Q: How does a binder grip a surface crowded with charges of both signs? This site, on a NIPSNAP family protein from Aetokthonos hydrillicola, mixes acidic and basic side chains across helices and loops, with few hydrophobic residues among them. The binder is a nanobody, numbered sequentially along its chain.

Target, possibly one domain of the protein: MKYFATVWSNYDSNHTALLARFQNHTLQIWEKHGIRQAGFWTTLIGESNQQLTYMLAWDSMADREERWNAFLADPEWIAIRNETEKNGQLVRNISNSLLAPTAFSSVK

Starting nanobody: EVKLVESGGGLVQPGGSLRLSCAASGSISSFGFIGWYRQTPGKQRDLVADITRRGKIYYGDSVKGRFTISRDNTKNTVYLQMNSLKPEDTAVYYCYGYILYEGDYWGQGTQVTVSS

This is the structural model for those sequences.
Amino acid sequence: MKYFATVWSNYDSNHTALLARFQNHTLQIWEKHGIRQAGFWTTLIGESNQQLTYMLAWDSMADREERWNAFLADPEWIAIRNETEKNGQLVRNISNSLLAPTAFSSVK
Amino acid sequence: EVKLVESGGGLVQPGGSLRLSCAASGSISSFGFIGWYRQTPGKQRDLVADITRRGKIYYGDSVKGRFTISRDNTKNTVYLQMNSLKPEDTAVYYCYGYILYEGDYWGQGTQVTVSS
């Protein structure tokens, strides 16, 4: 069974810095751990234009636990997070969901 | 366009071995990670193994200790050595690769059948 996590984050002031960290660092570090994205979106119409929505694809709960924990403990990631946030957090909050696709979903 | 082509599938007795190969039409080092999935009829594809560009390897729980993934960058090929095969390993085996910003690449699959 394939699992998707929807990550919703809200930030007050530096949308550009967060997107740059994903593009220039986080996505490459995720590749190091075999973590694949299923999409990234900014909000055009909605509750806030300061939201980033993205989805990750996992092969199982055990797969997610192993790869995600390895990413969180990666010294390369820790260094980048500390450097990019030395003057304040880039992410105000994160909302997570673990989702199973329906049989009729185009993304499975 | 990058293509992935599997070979090495076939019929084998329980306890036997097979080696699968996945040839890439472009440079295999372009993939952030590349590996193998398998699927039995009526089930979703399951991770068998993958290897990242930096050499980190992940295995599915049911194949740890029996299967070994490796790659040869000079031949643009990824291998899956399957030992101590069981009837439960019967499936179509797909080569899979991921390229950042390009997405998923899938081979056409090769049948592996473990039967007396």
């Amino acid at each position: 069974m394939k699992y998707f996590a929807t990550v919703w984050s809200n930030y007050d002031s530096n949308h550009t810095a967060l997107l740059a960290r994903f593009q220039n660092h986080t996505l490459q570090i995720w590749e190091k751990h075999g973590i694949r994205q299923a999409g990234f979106w900014t909000t055009l119409i909605g509750e806030s234009n300061q939201q980033l929505t993205y989805m990750l694809a996992w092969d199982s709960m055990a797969d997610r636990e192993e790869r995600w924990n390895a990413f969180l403990a990666d010294p390369e990631w820790i260094a980048i997070r500390n450097e990019t946030e030395k003057n304040g957090q880039l992410v105000r909050n994160i909302s997570n969901s673990l989702l199973a696709p329906t049989a009729f979903s185009s993304v499975k | 366009e990058v293509k992935l082509v599997e070979s090495g599938g076939g019929l084998v007795q329980p306890g036997g071995s097979l080696r699968l190969s996945c040839a890439a039409s472009g440079s295999i080092s372009s993939f952030g990670f590349i590996g193998w999935y398998r699927q039995t009829p009526g089930k979703q594809r399951d991770l068998v193994a993958d290897i990242t560009r930096r050499g980190k390897i992940y295995y599915g729980d049911s194949v740890k200790g029996r299967f070994t993934i490796s790659r040869d960058n000079t031949k643009n090929t990824v291998y899956l050595q399957m030992n101590s095969l069981k009837p439960e390993d019967t499936a179509v085996y797909y080569c899979y690769g991921y390229i950042l910003y390009e997405g998923d690449y899938w081979g056409q699959g090769t049948q592996v059948t473990v039967s007396s």

A: Charged side chains offer salt bridges, but they are costly to strip of water, and their carbon stems also offer places to pack. Every structure and outcome discussed here is a computed prediction, not a measurement. Each mutant is compared with the parent sequence, the best design up to that point.

Q: What does Y58F do in the binder's CDR2?

A: It is predicted to weaken binding greatly. Tyr58 hydrogen-bonds to the target's His33 and packs against His33, Glu66 and Arg67. Phenylalanine lacks only the hydroxyl, which may suit these polar surroundings, but the mutant has no reliable placement, so the cause is uncertain.

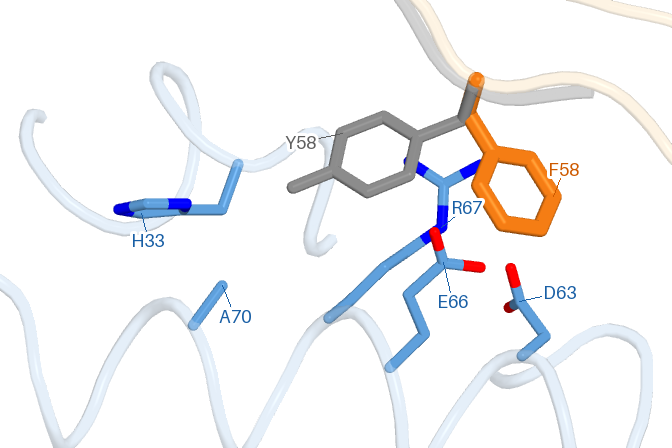
Y58F overlaid on the parent's pose near target His33, Glu66 and Arg67, with the old side chain gray, the new one orange and target residues blue. Here and below, any dashes link polar atoms that lie close in one sampled model; the text goes by what most predictions agree on, which may be fewer bonds.

Q: And Y58V?

A: Predicted binding is reduced. Valine reaches only the target's Arg67, giving up His33 and Glu66, and binder Leu47 leaves target Asp59. It is probably too short to span the patch, though the contacts do not explain why it fares better than phenylalanine.

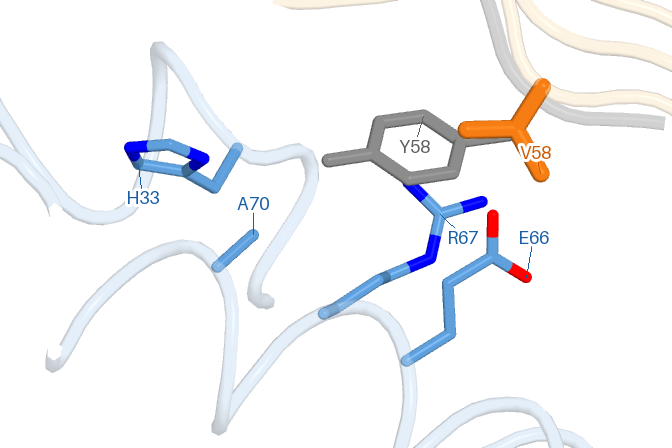
Y58V beside target His33, Glu66 and Arg67.

Q: What about Y101R in CDR3?

A: Predicted binding is essentially unchanged. Packing on the target's Leu27 gives way to a hydrogen bond with the backbone of its Gln23, while binder Tyr37 loses a hydrogen bond to target Arg36. The exchange seems roughly even, and the parent keeps Tyr101.

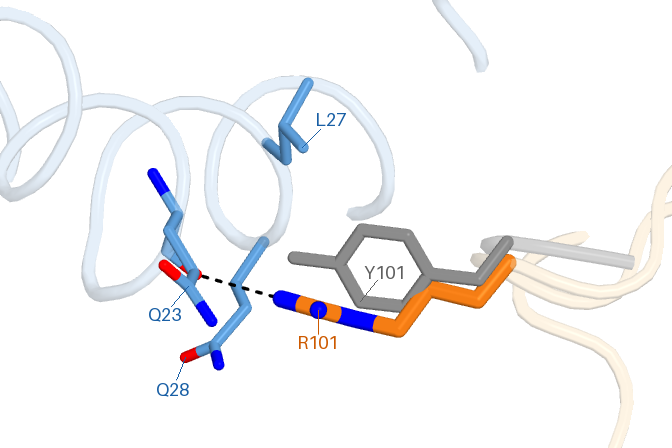
Y101R with target Gln23, Leu27 and Gln28.

Q: How does T52D/R53K fare in CDR2?

A: The pair is computed to be highly unfavorable. In the parent, Thr52 hydrogen-bonds to the backbone of target Lys32 and packs on Lys32 and His33, while Arg53 forms a salt bridge with target Glu31. Aspartate may be a poor substitute against the backbone, but no trustworthy pose emerges, and neither edit can be blamed alone.

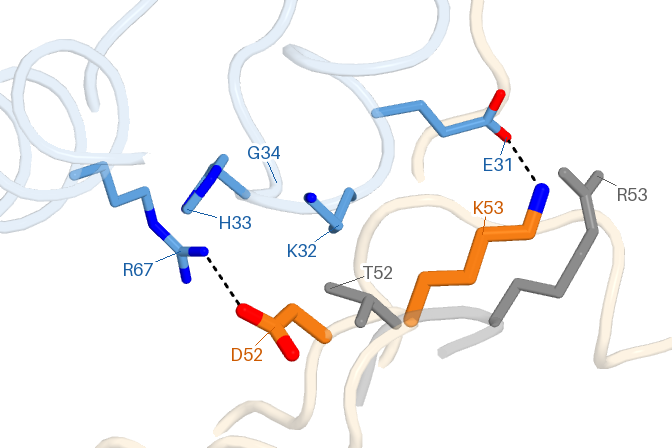
T52D/R53K near target Glu31, Lys32 and His33.

Q: What happens with R54W in the same loop?

A: This mutant comes out ahead in the prediction and becomes the parent sequence. Arg54 makes a salt bridge with the target's Glu76, but also presses its positive charge close to target Lys32. Tryptophan packs on Glu31 and Lys32 instead. Removing the repulsion and covering those stems plausibly outweighs the lost bridge. Binder Tyr58 also loses its hydrogen bond to target His33, so that bond appears dispensable.

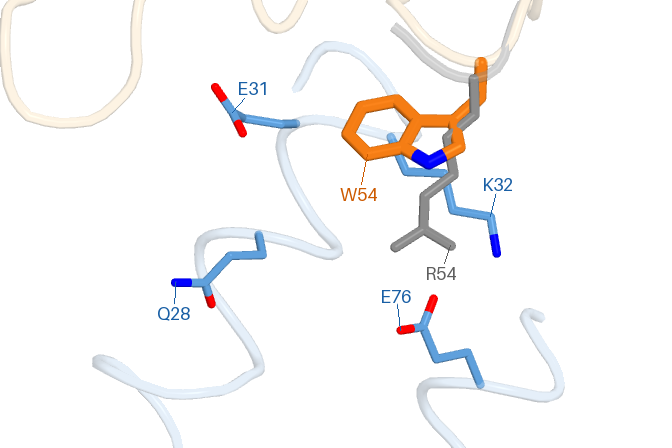
R54W among target Glu31, Lys32 and Glu76.

Q: And L100Y in CDR3?

A: It is predicted to destabilize the complex severely. Leu100 rests against the target's Leu27, Gln28 and Glu31, and its backbone hydrogen-bonds to Glu31. Tyrosine retains the Glu31 packing but shifts to Ile35, packing there and bonding to its backbone. Other polar contacts come and go. The larger ring may simply not fit beside Leu27.

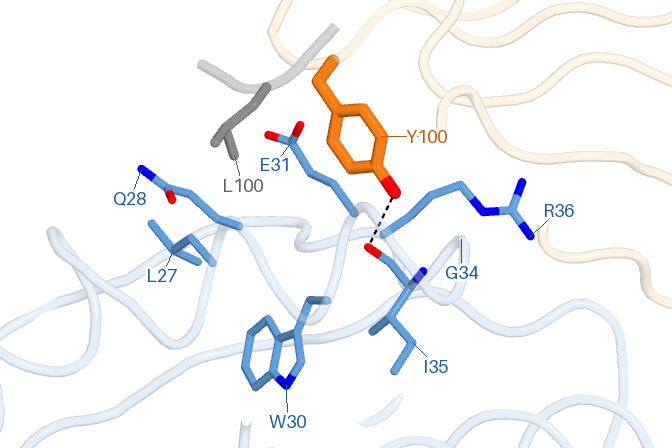
L100Y with target Leu27, Gln28, Glu31 and Ile35.

Q: What does F33P/Y98W do, with edits in CDR1 and CDR3?

A: Together they are predicted to strengthen binding, and both are carried forward. Phe33 covers the target's Glu31 and its Gly34, Ile35 and Arg36; proline keeps just Gly34 and Arg36. Trp98 stays on target Arg36 and trades Glu31 for Gln37. Binder Tyr96 gains a hydrogen bond to Arg36, while Tyr37, Lys56 and Leu100 lose hydrogen bonds. A compact residue and a broad ring may complement each other along this target loop, but this mutant cannot apportion the credit.

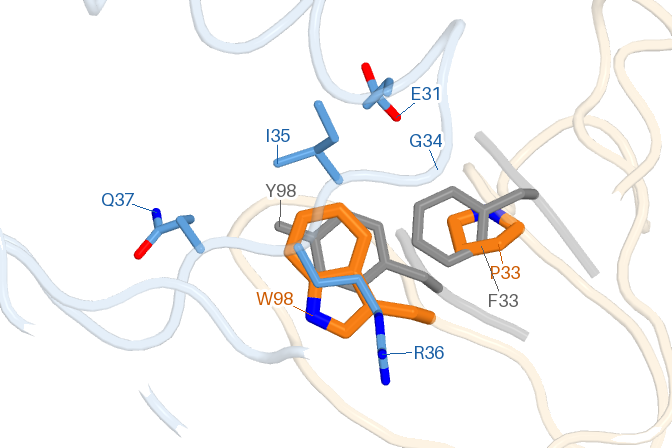
F33P/Y98W along target Gly34, Ile35, Arg36 and Gln37.

Q: How about G32R in CDR1?

A: It falls far behind in the prediction. Gly32 only grazes the target's Glu31, whereas arginine packs on it and forms a salt bridge. However, binder Arg53 loses its own bridge to Glu31, Pro33 leaves target Gly34, and Tyr96 stops packing on target Arg36. The new side chain seems to replace an existing pairing while disturbing its neighbors.

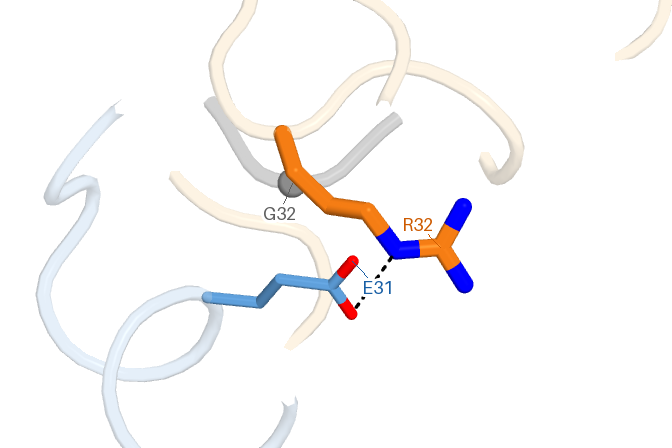
G32R next to target Glu31.

Q: What is the result of L100T?

A: Predicted binding is sharply reduced. Threonine hydrogen-bonds to the target's Glu31 and touches Gln37, but abandons Leu27, as does binder Tyr101. Binder Leu47 and Tyr96 also lose packing, despite new contacts for Lys56 and Trp98. Like tyrosine, threonine gives up the leucine-to-leucine contact, suggesting that it is worth more than a new polar bond.

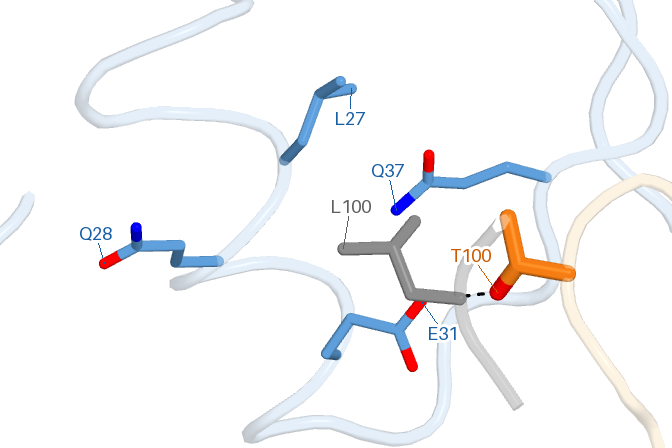
L100T with target Leu27, Glu31 and Gln37.

Q: And Y58L/W98A?

A: This combination is predicted to weaken binding drastically. It removes the binder's ring from target Glu66 and Arg67, and another from target Arg36 and Gln37. Losing both broad surfaces is a plausible cause, but without a dependable pose their shares are unknown.

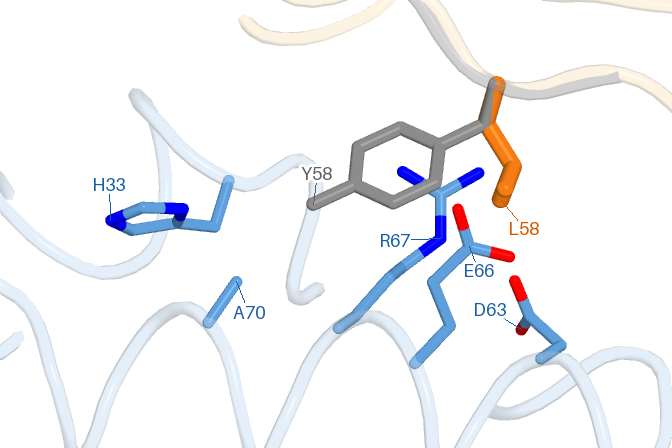
Y58L superimposed on the parent's pose near target Glu66 and Arg67.

Q: What about P33Y/R53Y?

A: The double edit is computed to be very unfavorable. Pro33 sits on the target's Gly34 and Arg36, and Arg53 pairs with its Glu31. Two added rings might crowd this stretch, although the mutant cannot be placed with confidence, so that remains a guess.

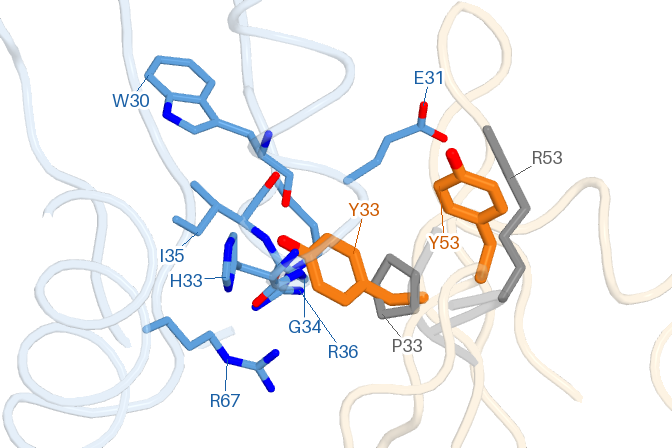
P33Y/R53Y superimposed on the parent's pose near target Glu31, Gly34 and Arg36.

Q: What does W98Y, a return to the starting residue, do?

A: It is predicted to destabilize the complex. Tyrosine still packs on the target's Arg36, but replaces packing on Gln37 with a hydrogen bond to its backbone. This isolates position 98: with Pro33 present, tryptophan is preferred, probably for its wider surface.

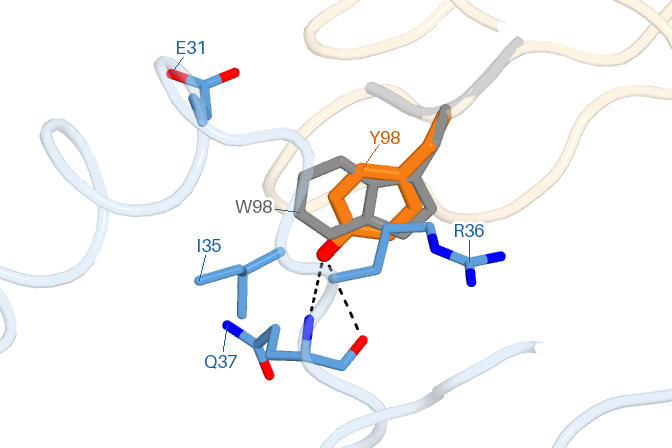
W98Y against target Arg36 and Gln37.

Q: And K56I in CDR2?

A: Predicted binding is improved, and the edit joins the parent sequence. Lys56 by now only brushes the target's Lys32, His33 and Ala70. Isoleucine packs on Lys32, and binder Lys64 gains a salt bridge with target Glu66. As at position 54, an uncharged, hydrophobic side chain seems a better neighbor for Lys32 than another positive charge.

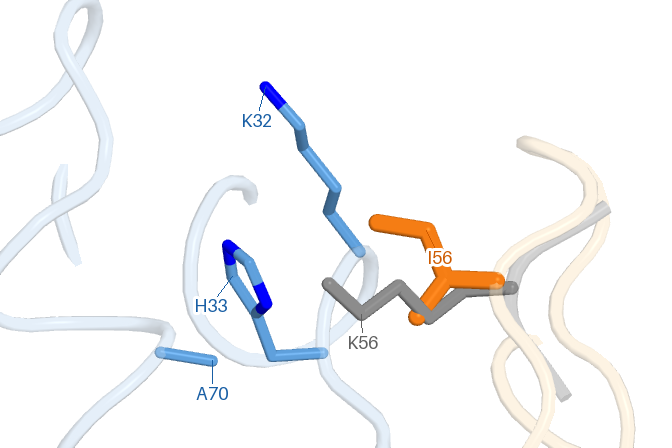
K56I near target Lys32, His33 and Ala70.

Q: How does L100P/Y101V fare?

A: It comes out behind in the prediction. Proline keeps the target's Glu31 but not Leu27, valine makes no lasting contact, and binder Tyr96 loses packing on target Arg36. Uncovering Leu27 may account for the decline, though the two edits cannot be separated.

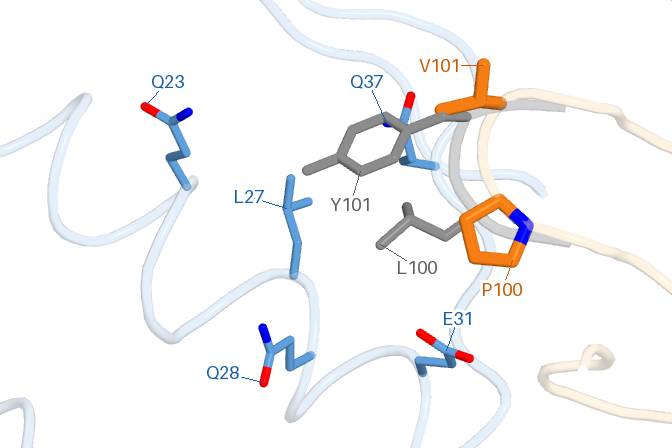
L100P/Y101V with target Leu27 and Glu31.

Q: What happens with R53P?

A: Predicted binding stays about the same, and the parent retains Arg53. Proline drops the salt bridge to the target's Glu31 and finds no steady partner. That bridge apparently contributes little here, which hints that the earlier paired edits at position 53 suffered from more than losing arginine.

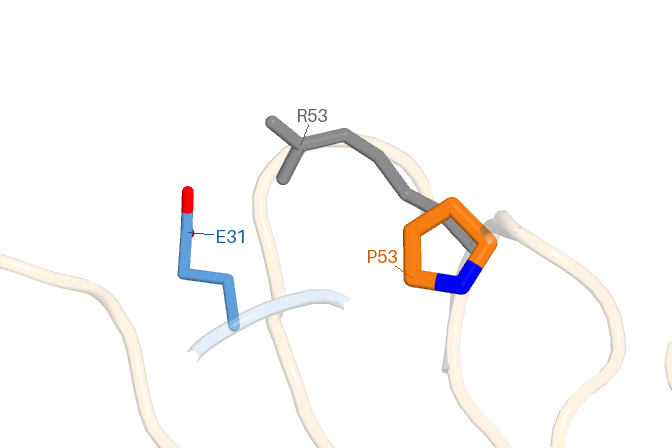
R53P beside target Glu31.

Q: And G32N?

A: It is computed to be unfavorable. Asparagine adds a hydrogen bond to the backbone of target Glu31, but binder Leu100 and Tyr101 both leave target Leu27, Leu100 picks up Gln37, and Tyr96 stops packing on Arg36. As with arginine, adding a side chain here appears to unsettle CDR3.

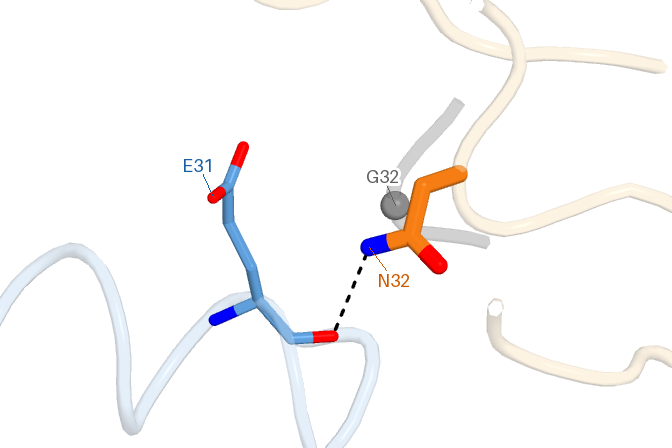
G32N beside target Glu31.

Q: What does Y58H/W98Y do?

A: The pair is predicted to weaken binding. Histidine packs on the target's Glu66 and Arg67 and hydrogen-bonds to Arg67, but misses Asp63, which Tyr58 now reaches. Tyr98 holds only target Arg36. Binder Pro33 leaves Arg36, and Lys64 loses its bridge to Glu66. Since W98Y is unfavorable by itself, histidine's own effect is unclear.

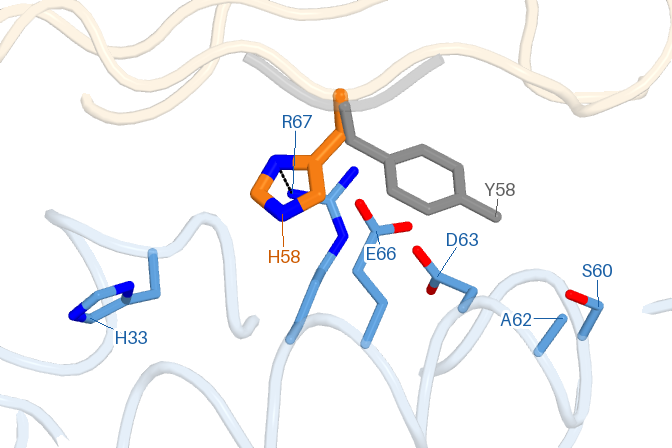
Y58H with target Asp63, Glu66 and Arg67.

Q: Which design is best overall?

A: The one carrying F33P/R54W/K56I/Y98W. It comes out far ahead of the start in the prediction, with a confidently modelled interface.

Its sequence: EVKLVESGGGLVQPGGSLRLSCAASGSISSFGPIGWYRQTPGKQRDLVADITRWGIIYYGDSVKGRFTISRDNTKNTVYLQMNSLKPEDTAVYYCYGWILYEGDYWGQGTQVTVSS

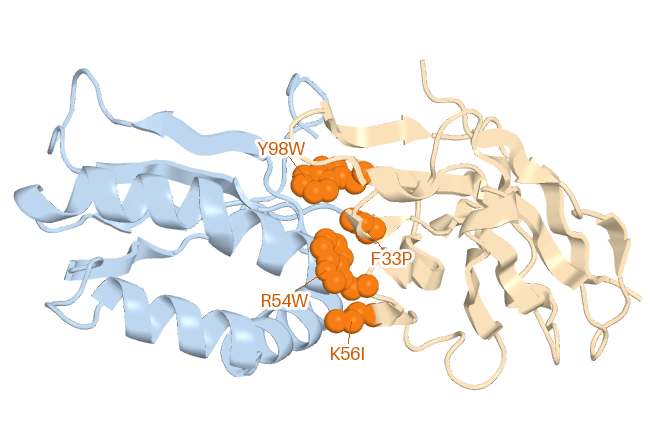
The whole final complex, with the target pale blue, the binder pale orange and side chains that differ from the start as orange spheres.

Q: What does this target want from a binder?

A: The predictions favor packing against its charged side chains. On the binder, that means tryptophan at 54 and isoleucine at 56 around target Lys32, tryptophan at 98 over Arg36 and Gln37, and tyrosine at 58 across Asp63, Glu66 and Arg67. They favor leucine at 100 against target Leu27 and glycine at 32. Proline at 33 is accepted alongside Trp98, while positions 53 and 101 each tolerate a quite different residue.

Polar contacts surround this packing in the model: binder Asp50 with target Arg67, Lys64 with Glu66, Asp104 with Lys2, Tyr37 with Asp59, Tyr96 with Arg36, and Thr52 with the Lys32 backbone. None of these is tested in isolation.

The predictions argue against positive charge beside target Lys32, added bulk at binder position 32, smaller side chains at 58 or 98, and trading Leu100's hydrophobic contact for a new hydrogen bond.